Designing a nanobody against small ribosomal subunit protein eS4

The target is small ribosomal subunit protein eS4 from Nitrososphaerota: MEERFTVDGITRKSLHHGVGLMDVIELQGVPEVYRLVPKDLTVLKPITINASEKTKKLLKVTKKVTIKGKKTQIGFHDGRNLISDAKVNVGDTCLVQVPETKILDVIKLEKGVQVIVTSGVNVGKTGKIAEIEGGTFVLPQRALVDIDDRQIEIPSDLVMAVGKDKPVIQIQ

The starting nanobody, numbered sequentially along its chain rather than by an antibody scheme, is: QVQLQESGGGLVQAGGSLRLSCVASGRTLSSYQNVWFRQAPGKERKFVAAIVRHFLFYAESVKGRFTISRDNAKNTVHLQMNSLKPEDTAVYYCHSVSEDSDDDYWGKGTQVTVSS

Every structure and outcome here is a computed prediction, and none comes from a measurement.

1. The first candidate carries V52G. Val52, in the binder's CDR2, rests against the target's Leu15. The result is a large predicted loss relative to the starting design, which stays the incumbent. The candidate cannot be placed on the target with any confidence. Glycine has no side chain to cover the leucine and also frees the backbone, and either effect could unsettle the loop.

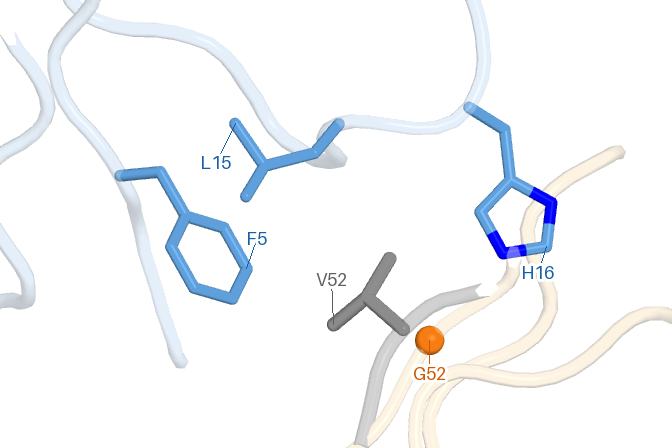
V52G, laid onto the earlier design's pose, is shown with the old side chain in gray, the new residue in orange and the target's Phe5, Leu15 and His16 in blue. In every panel, a dashed line is a polar contact in that particular model; some don't hold up in repeat predictions, and the text doesn't count them.

2. Next comes D103S, in CDR3, where the binder's Asp103 has no lasting contact with the target. The prediction is essentially unchanged, and the incumbent stays. Serine finds no partner either, so this charge seems to matter little to the interface.

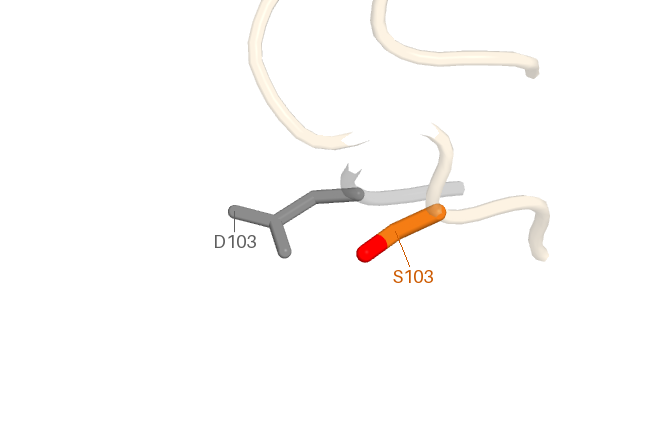
D103S is shown with no target residue near enough to draw.

3. V52T+F55Y alters two CDR2 residues: Val52, on the target's Leu15, and Phe55, which lies against the target's Val19, Leu36, Leu44 and Pro46. Together they bring a large predicted loss and are dropped. No reliable pose emerges. Each mutation puts a hydroxyl into greasy surroundings, where it may give up water without finding a hydrogen-bond partner, but we cannot tell which does the damage.

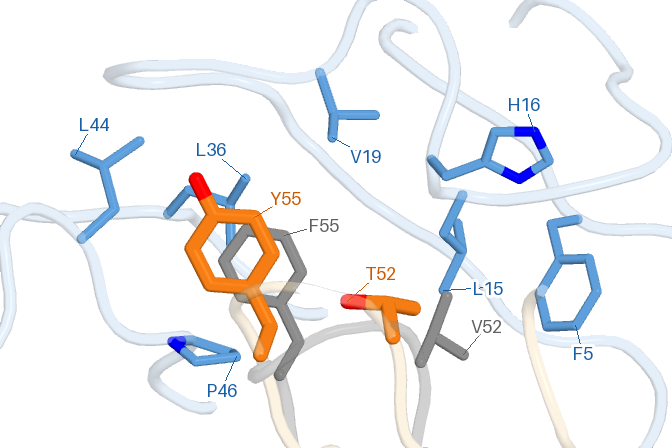
V52T+F55Y is shown with the target's Phe5, Leu15, His16, Val19, Leu36, Leu44 and Pro46.

4. With S31N we move to CDR1, where Ser31 does not consistently touch the target. This candidate comes out about level with the incumbent and is set aside. Asparagine also stays out of steady contact, so exchanging one small polar group for another probably leaves the interface as it was.

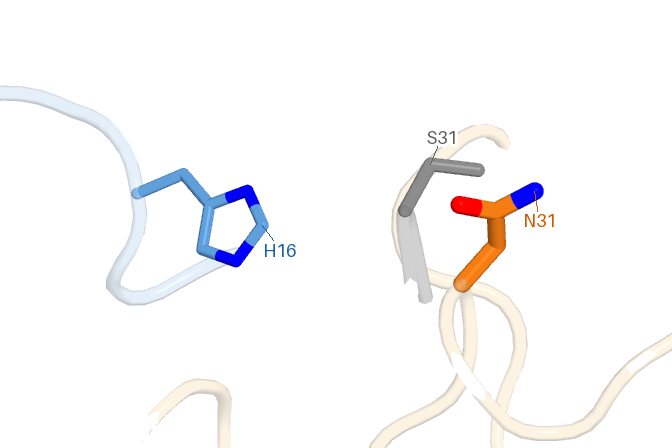
S31N is shown near the target's His16.

5. V97D puts an acid in CDR3, in place of a valine with no stable target contact. There is no clear predicted gain or loss, so the incumbent holds. Yet Asp97 does lie against the target's Arg4 and form a salt bridge with it, while the binder's Arg53 picks up contact with the target's Leu15. Perhaps the cost of pulling charged groups out of water cancels the attraction. A new contact need not mean a better design.

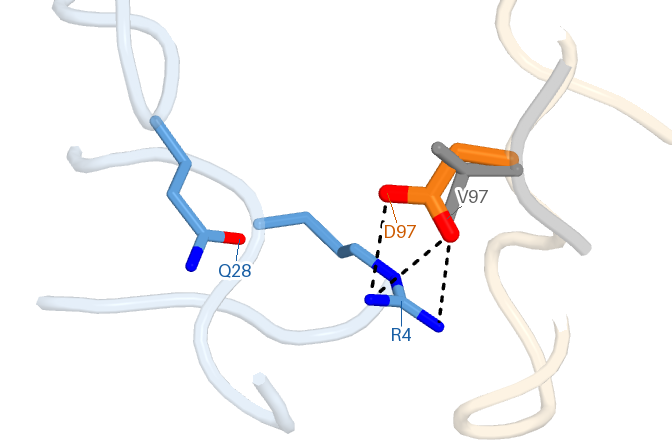
V97D is shown with the target's Arg4 and Gln28, the old binder laid onto the new pose.

6. Back in CDR2, the candidate is Y58I+A59M. Tyr58 makes a backbone hydrogen bond to the target's Tyr34, and Ala59 only grazes the target's Glu32 and Tyr34. The predicted loss is large, and neither mutation is kept. The binder's placement becomes uncertain. A branched isoleucine might disturb the backbone at that bond, or the long methionine might crowd a spot that suits alanine; the pair does not separate these possibilities.

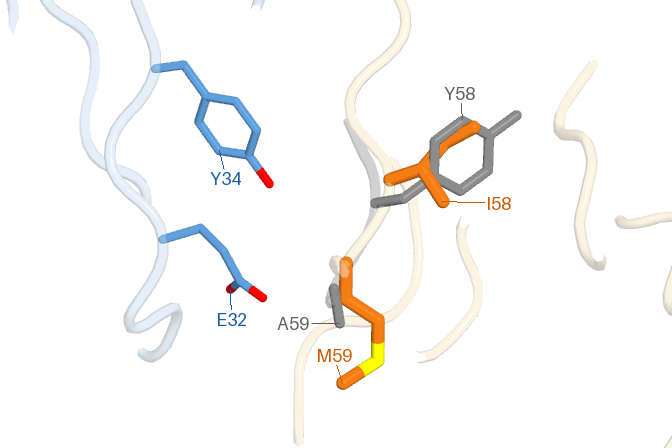
Y58I+A59M is shown with the target's Glu32 and Tyr34.

7. V52I adds one carbon to the CDR2 valine that sits on the target's Leu15. It yields a predicted gain and becomes the incumbent. Ile52 reaches the target's Phe5 and Leu27, and the binder's Phe55 now touches Leu15. The binder's Asp102 also comes near the target's Glu2, a pairing of like charges that does not cancel the benefit. Isoleucine probably fills this hydrophobic patch more fully while keeping valine's branch next to the backbone.

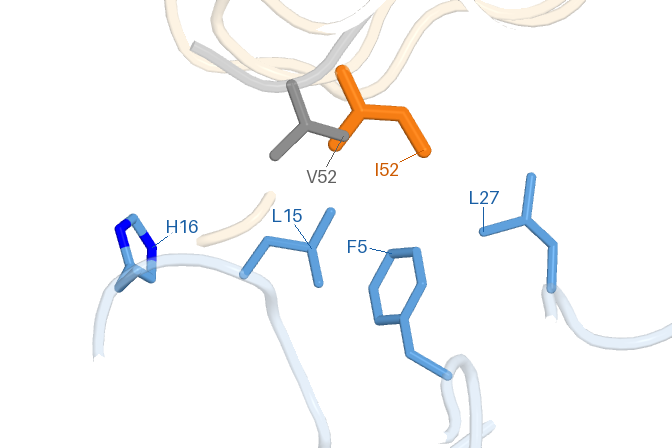
V52I is shown with the target's Phe5, Leu15, His16 and Leu27.

8. Now consider F57L. Phe57, in CDR2, nestles among the target's Leu15, Ile25, Leu27, Tyr34 and Pro46. Against the new incumbent, this is a large predicted loss, so phenylalanine stays. No dependable pose is found with leucine. It is hydrophobic too, but shorter and without a flat face, and it probably cannot span the surface that the ring covers.

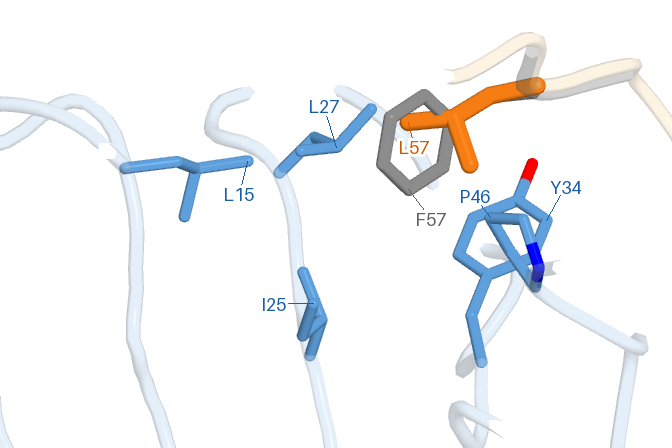
F57L, laid onto the earlier design's pose, is shown with the target's Leu15, Ile25, Leu27, Tyr34 and Pro46.

9. I52L exchanges the isoleucine lying against the target's Phe5 and Leu27 for its isomer. A large predicted loss follows, and Ile52 is retained. Leu52 touches Leu15 instead, and other contacts fall away: the binder's Gln33 leaves the target's Phe5, Phe55 leaves Leu15, and the binder's Glu99 loses its hydrogen bond to the target's His16. With size and greasiness matched, shape is the likely cause. Leucine branches one carbon farther out, which may shift how the neighboring loops sit.

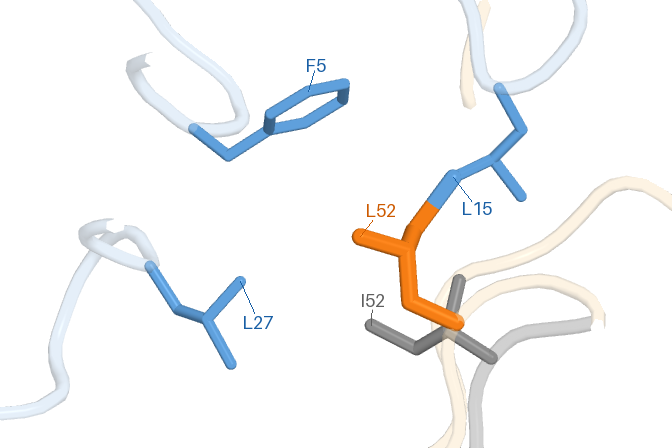
I52L is shown with the target's Phe5, Leu15 and Leu27.

10. R53D+S101T pairs a CDR2 mutation with one in CDR3. Arg53 lies against the target's Leu15 and His16 and hydrogen-bonds to their backbone, while Ser101 has no regular partner. The pair earns a predicted gain, and both mutations pass into the new incumbent. Asp53 keeps contact with His16, and Thr101 stays clear of the target. A short acid may suit the histidine better than a long, flexible base does. That makes position 53 the likelier source, although neither mutation is tested alone.

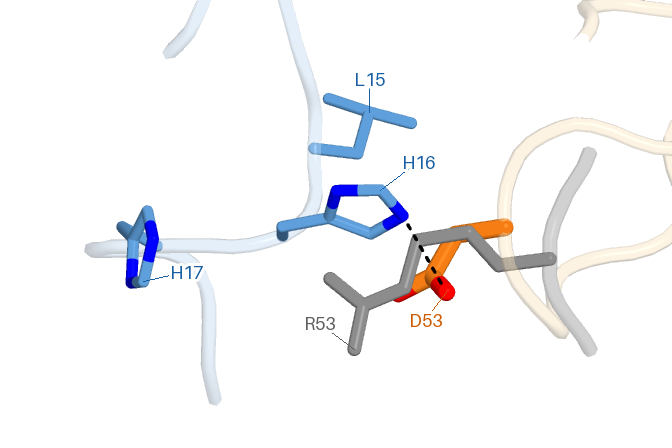
R53D is shown with the target's Leu15, His16 and His17.

11. F57L is tried on this updated background, where the binder's Phe57 still contacts the target's Leu15, Ile25, Leu27, Tyr34 and Pro46. Once again we see a large predicted loss, and the incumbent stands. The pose is as uncertain as before. The same result on both backgrounds strengthens the inference that this site needs the breadth of an aromatic ring.

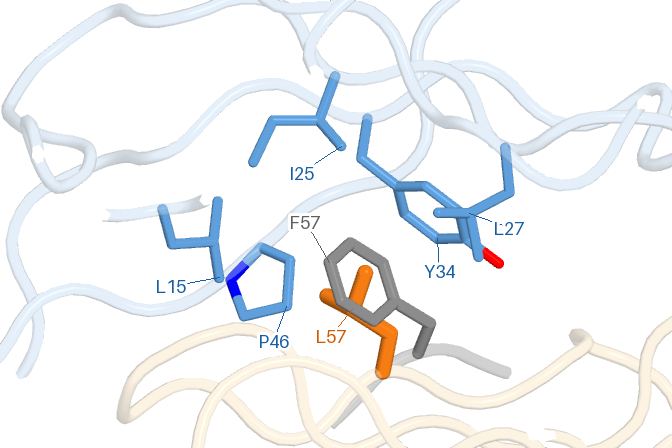
F57L is shown with the target's Leu15, Ile25, Leu27, Tyr34 and Pro46.

12. S98L places a bulky hydrophobic group in CDR3, where Ser98 makes no persistent contact. The prediction hardly moves, and the mutation is left behind. Leu98 does not settle on the target either, and extra hydrophobic surface presumably helps only where it has something to cover.

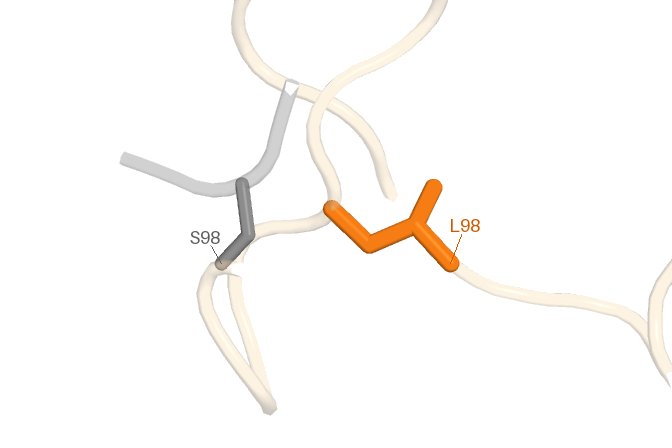
S98L is shown with the old binder laid onto the new pose and no target residue close enough to draw.

13. In F57Y+Y58L, the mutations fall on Phe57, in its hydrophobic site, and Tyr58, with its backbone bond to the target's Tyr34. This candidate registers a predicted loss and is not adopted. Tyr57 keeps the target's Ile25, Leu27, Tyr34 and Pro46 but misses Leu15, and Leu58 preserves the backbone bond. The binder's Phe55 trades Leu15 for Leu44, its Glu60 gains contact with the target's Glu32, and its Glu99 hydrogen-bonds to the target's Ser14. The added hydroxyl may nudge the loop off Leu15, though losing the ring at position 58 could also contribute.

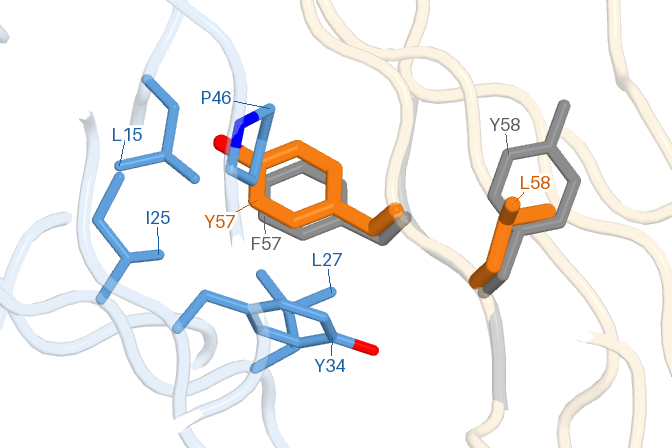
F57Y+Y58L is shown with the target's Leu15, Ile25, Leu27, Tyr34 and Pro46.

14. D53T+D102V removes two acids from the binder. Asp53 rests on the target's His16, and Asp102, in CDR3, just brushes the target's Met1 and Arg4. The outcome is a predicted tie, which leaves the incumbent in place. Thr53 touches both Leu15 and His16, while Val102 has no steady contact. Unless the two effects offset each other, position 53 does not require a negative charge, and the earlier gain may owe more to replacing arginine with something short.

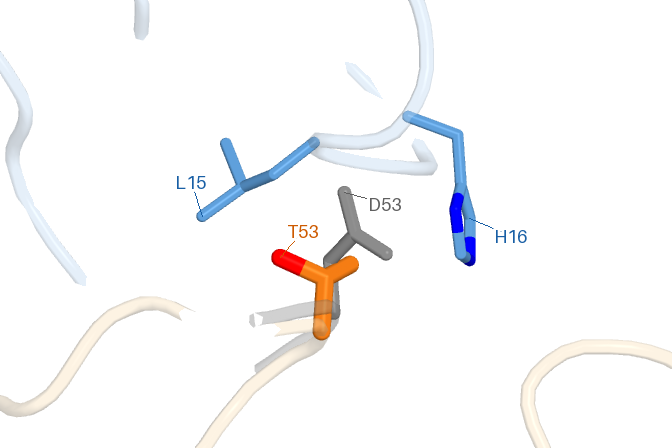
D53T is shown with the target's Leu15 and His16.

15. Q33D takes us to CDR1. Gln33, which in the starting design hydrogen-bonds to the backbone of the target's Lys13, lies against the target's Phe5 in the incumbent. Here the verdict is a predicted gain, and the candidate takes over. Asp33 presses against the target's Arg4 and forms a salt bridge with it, while the binder's Phe55 shifts from Leu15 to Leu44. Charge pairing is the likely reason. Since a bridge to the same arginine from position 97 made no clear difference on an earlier background, the acid's location seems to matter.

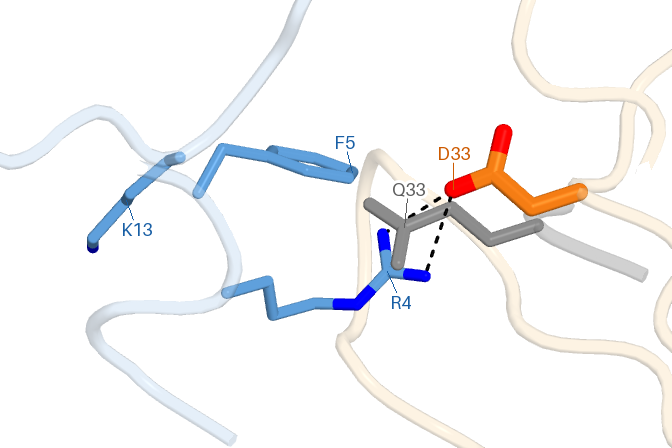
Q33D is shown with the target's Arg4, Phe5 and Lys13.

16. L56E changes a CDR2 leucine that only skims the target's Pro46. Neither a predicted gain nor a loss appears, and Leu56 remains. Glu56 has the same glancing contact. Although it sits between the binder's two closely packed phenylalanines, this side chain probably faces mostly toward water, where a charge is easily tolerated.

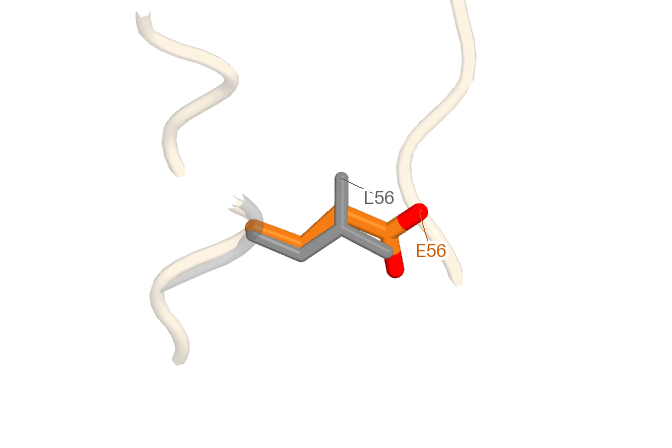
L56E is shown with no target residue within drawing range.

17. Y58F removes the hydroxyl from the CDR2 tyrosine whose backbone bonds to the target's Tyr34. The candidate and the incumbent are predicted to be about equal, so tyrosine is kept. Phe58 makes the same bond, as we would expect of a main-chain interaction. The hydroxyl appears dispensable; whether the ring matters is unsettled, because isoleucine and leucine came only alongside other mutations.

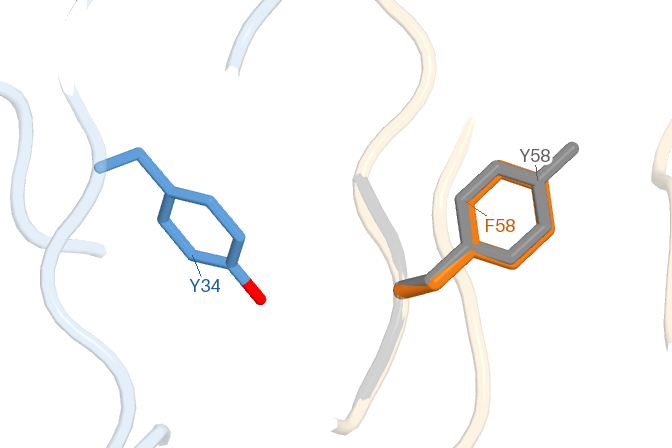
Y58F is shown with the target's Tyr34.

The best design overall is candidate 15, which carries Q33D+V52I+R53D+S101T and represents a large predicted gain over the start, with a confidently modelled interface. Its sequence is: QVQLQESGGGLVQAGGSLRLSCVASGRTLSSYDNVWFRQAPGKERKFVAAIIDHFLFYAESVKGRFTISRDNAKNTVHLQMNSLKPEDTAVYYCHSVSEDTDDDYWGKGTQVTVSS

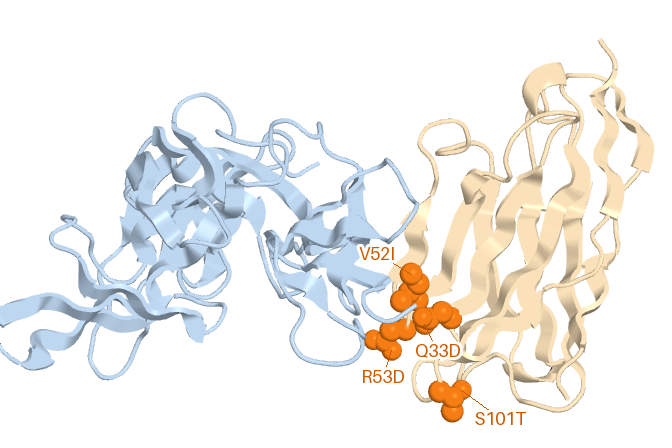
The final complex is shown with the target in pale blue, the binder in pale orange and the side chains that differ from the start as orange spheres.

So what does this target want from a binder? The predictions favor a hydrophobic core supplied by CDR2. The binder's Phe57 covers the target's Leu15, Ile25, Leu27, Tyr34 and Pro46, and Phe55 covers Val19, Leu36, Leu44 and Pro46. Position 52 does best with isoleucine, which in the final model touches the target's Phe5, Leu15 and Leu27. The framework's Phe47 extends this surface to the target's Val30.

Around that core, the predictions favor aspartate at binder position 33 to pair with the target's Arg4, which the binder's Val97 also touches. Position 53 seems to suit a short polar side chain; the final Asp53 hydrogen-bonds to the target's His16. Backbone hydrogen bonds run from the binder's Tyr58 and Glu60 to the target's Tyr34 and Glu32, respectively, and either tyrosine or phenylalanine serves at 58.

The mutations tried at binder positions 31, 56, 98 and 103, which have little or no contact, make no clear predicted difference. What the predictions disfavor is glycine or leucine at 52 and leucine at 57. Adding hydroxyls at 52, 55 or 57, or remodelling 58 and 59 together, also looks risky, though that evidence comes only from paired mutations. Above all, the predictions favor nonpolar side chains whose shape matches the target's hydrophobic patch, with a well-placed acid at its edge.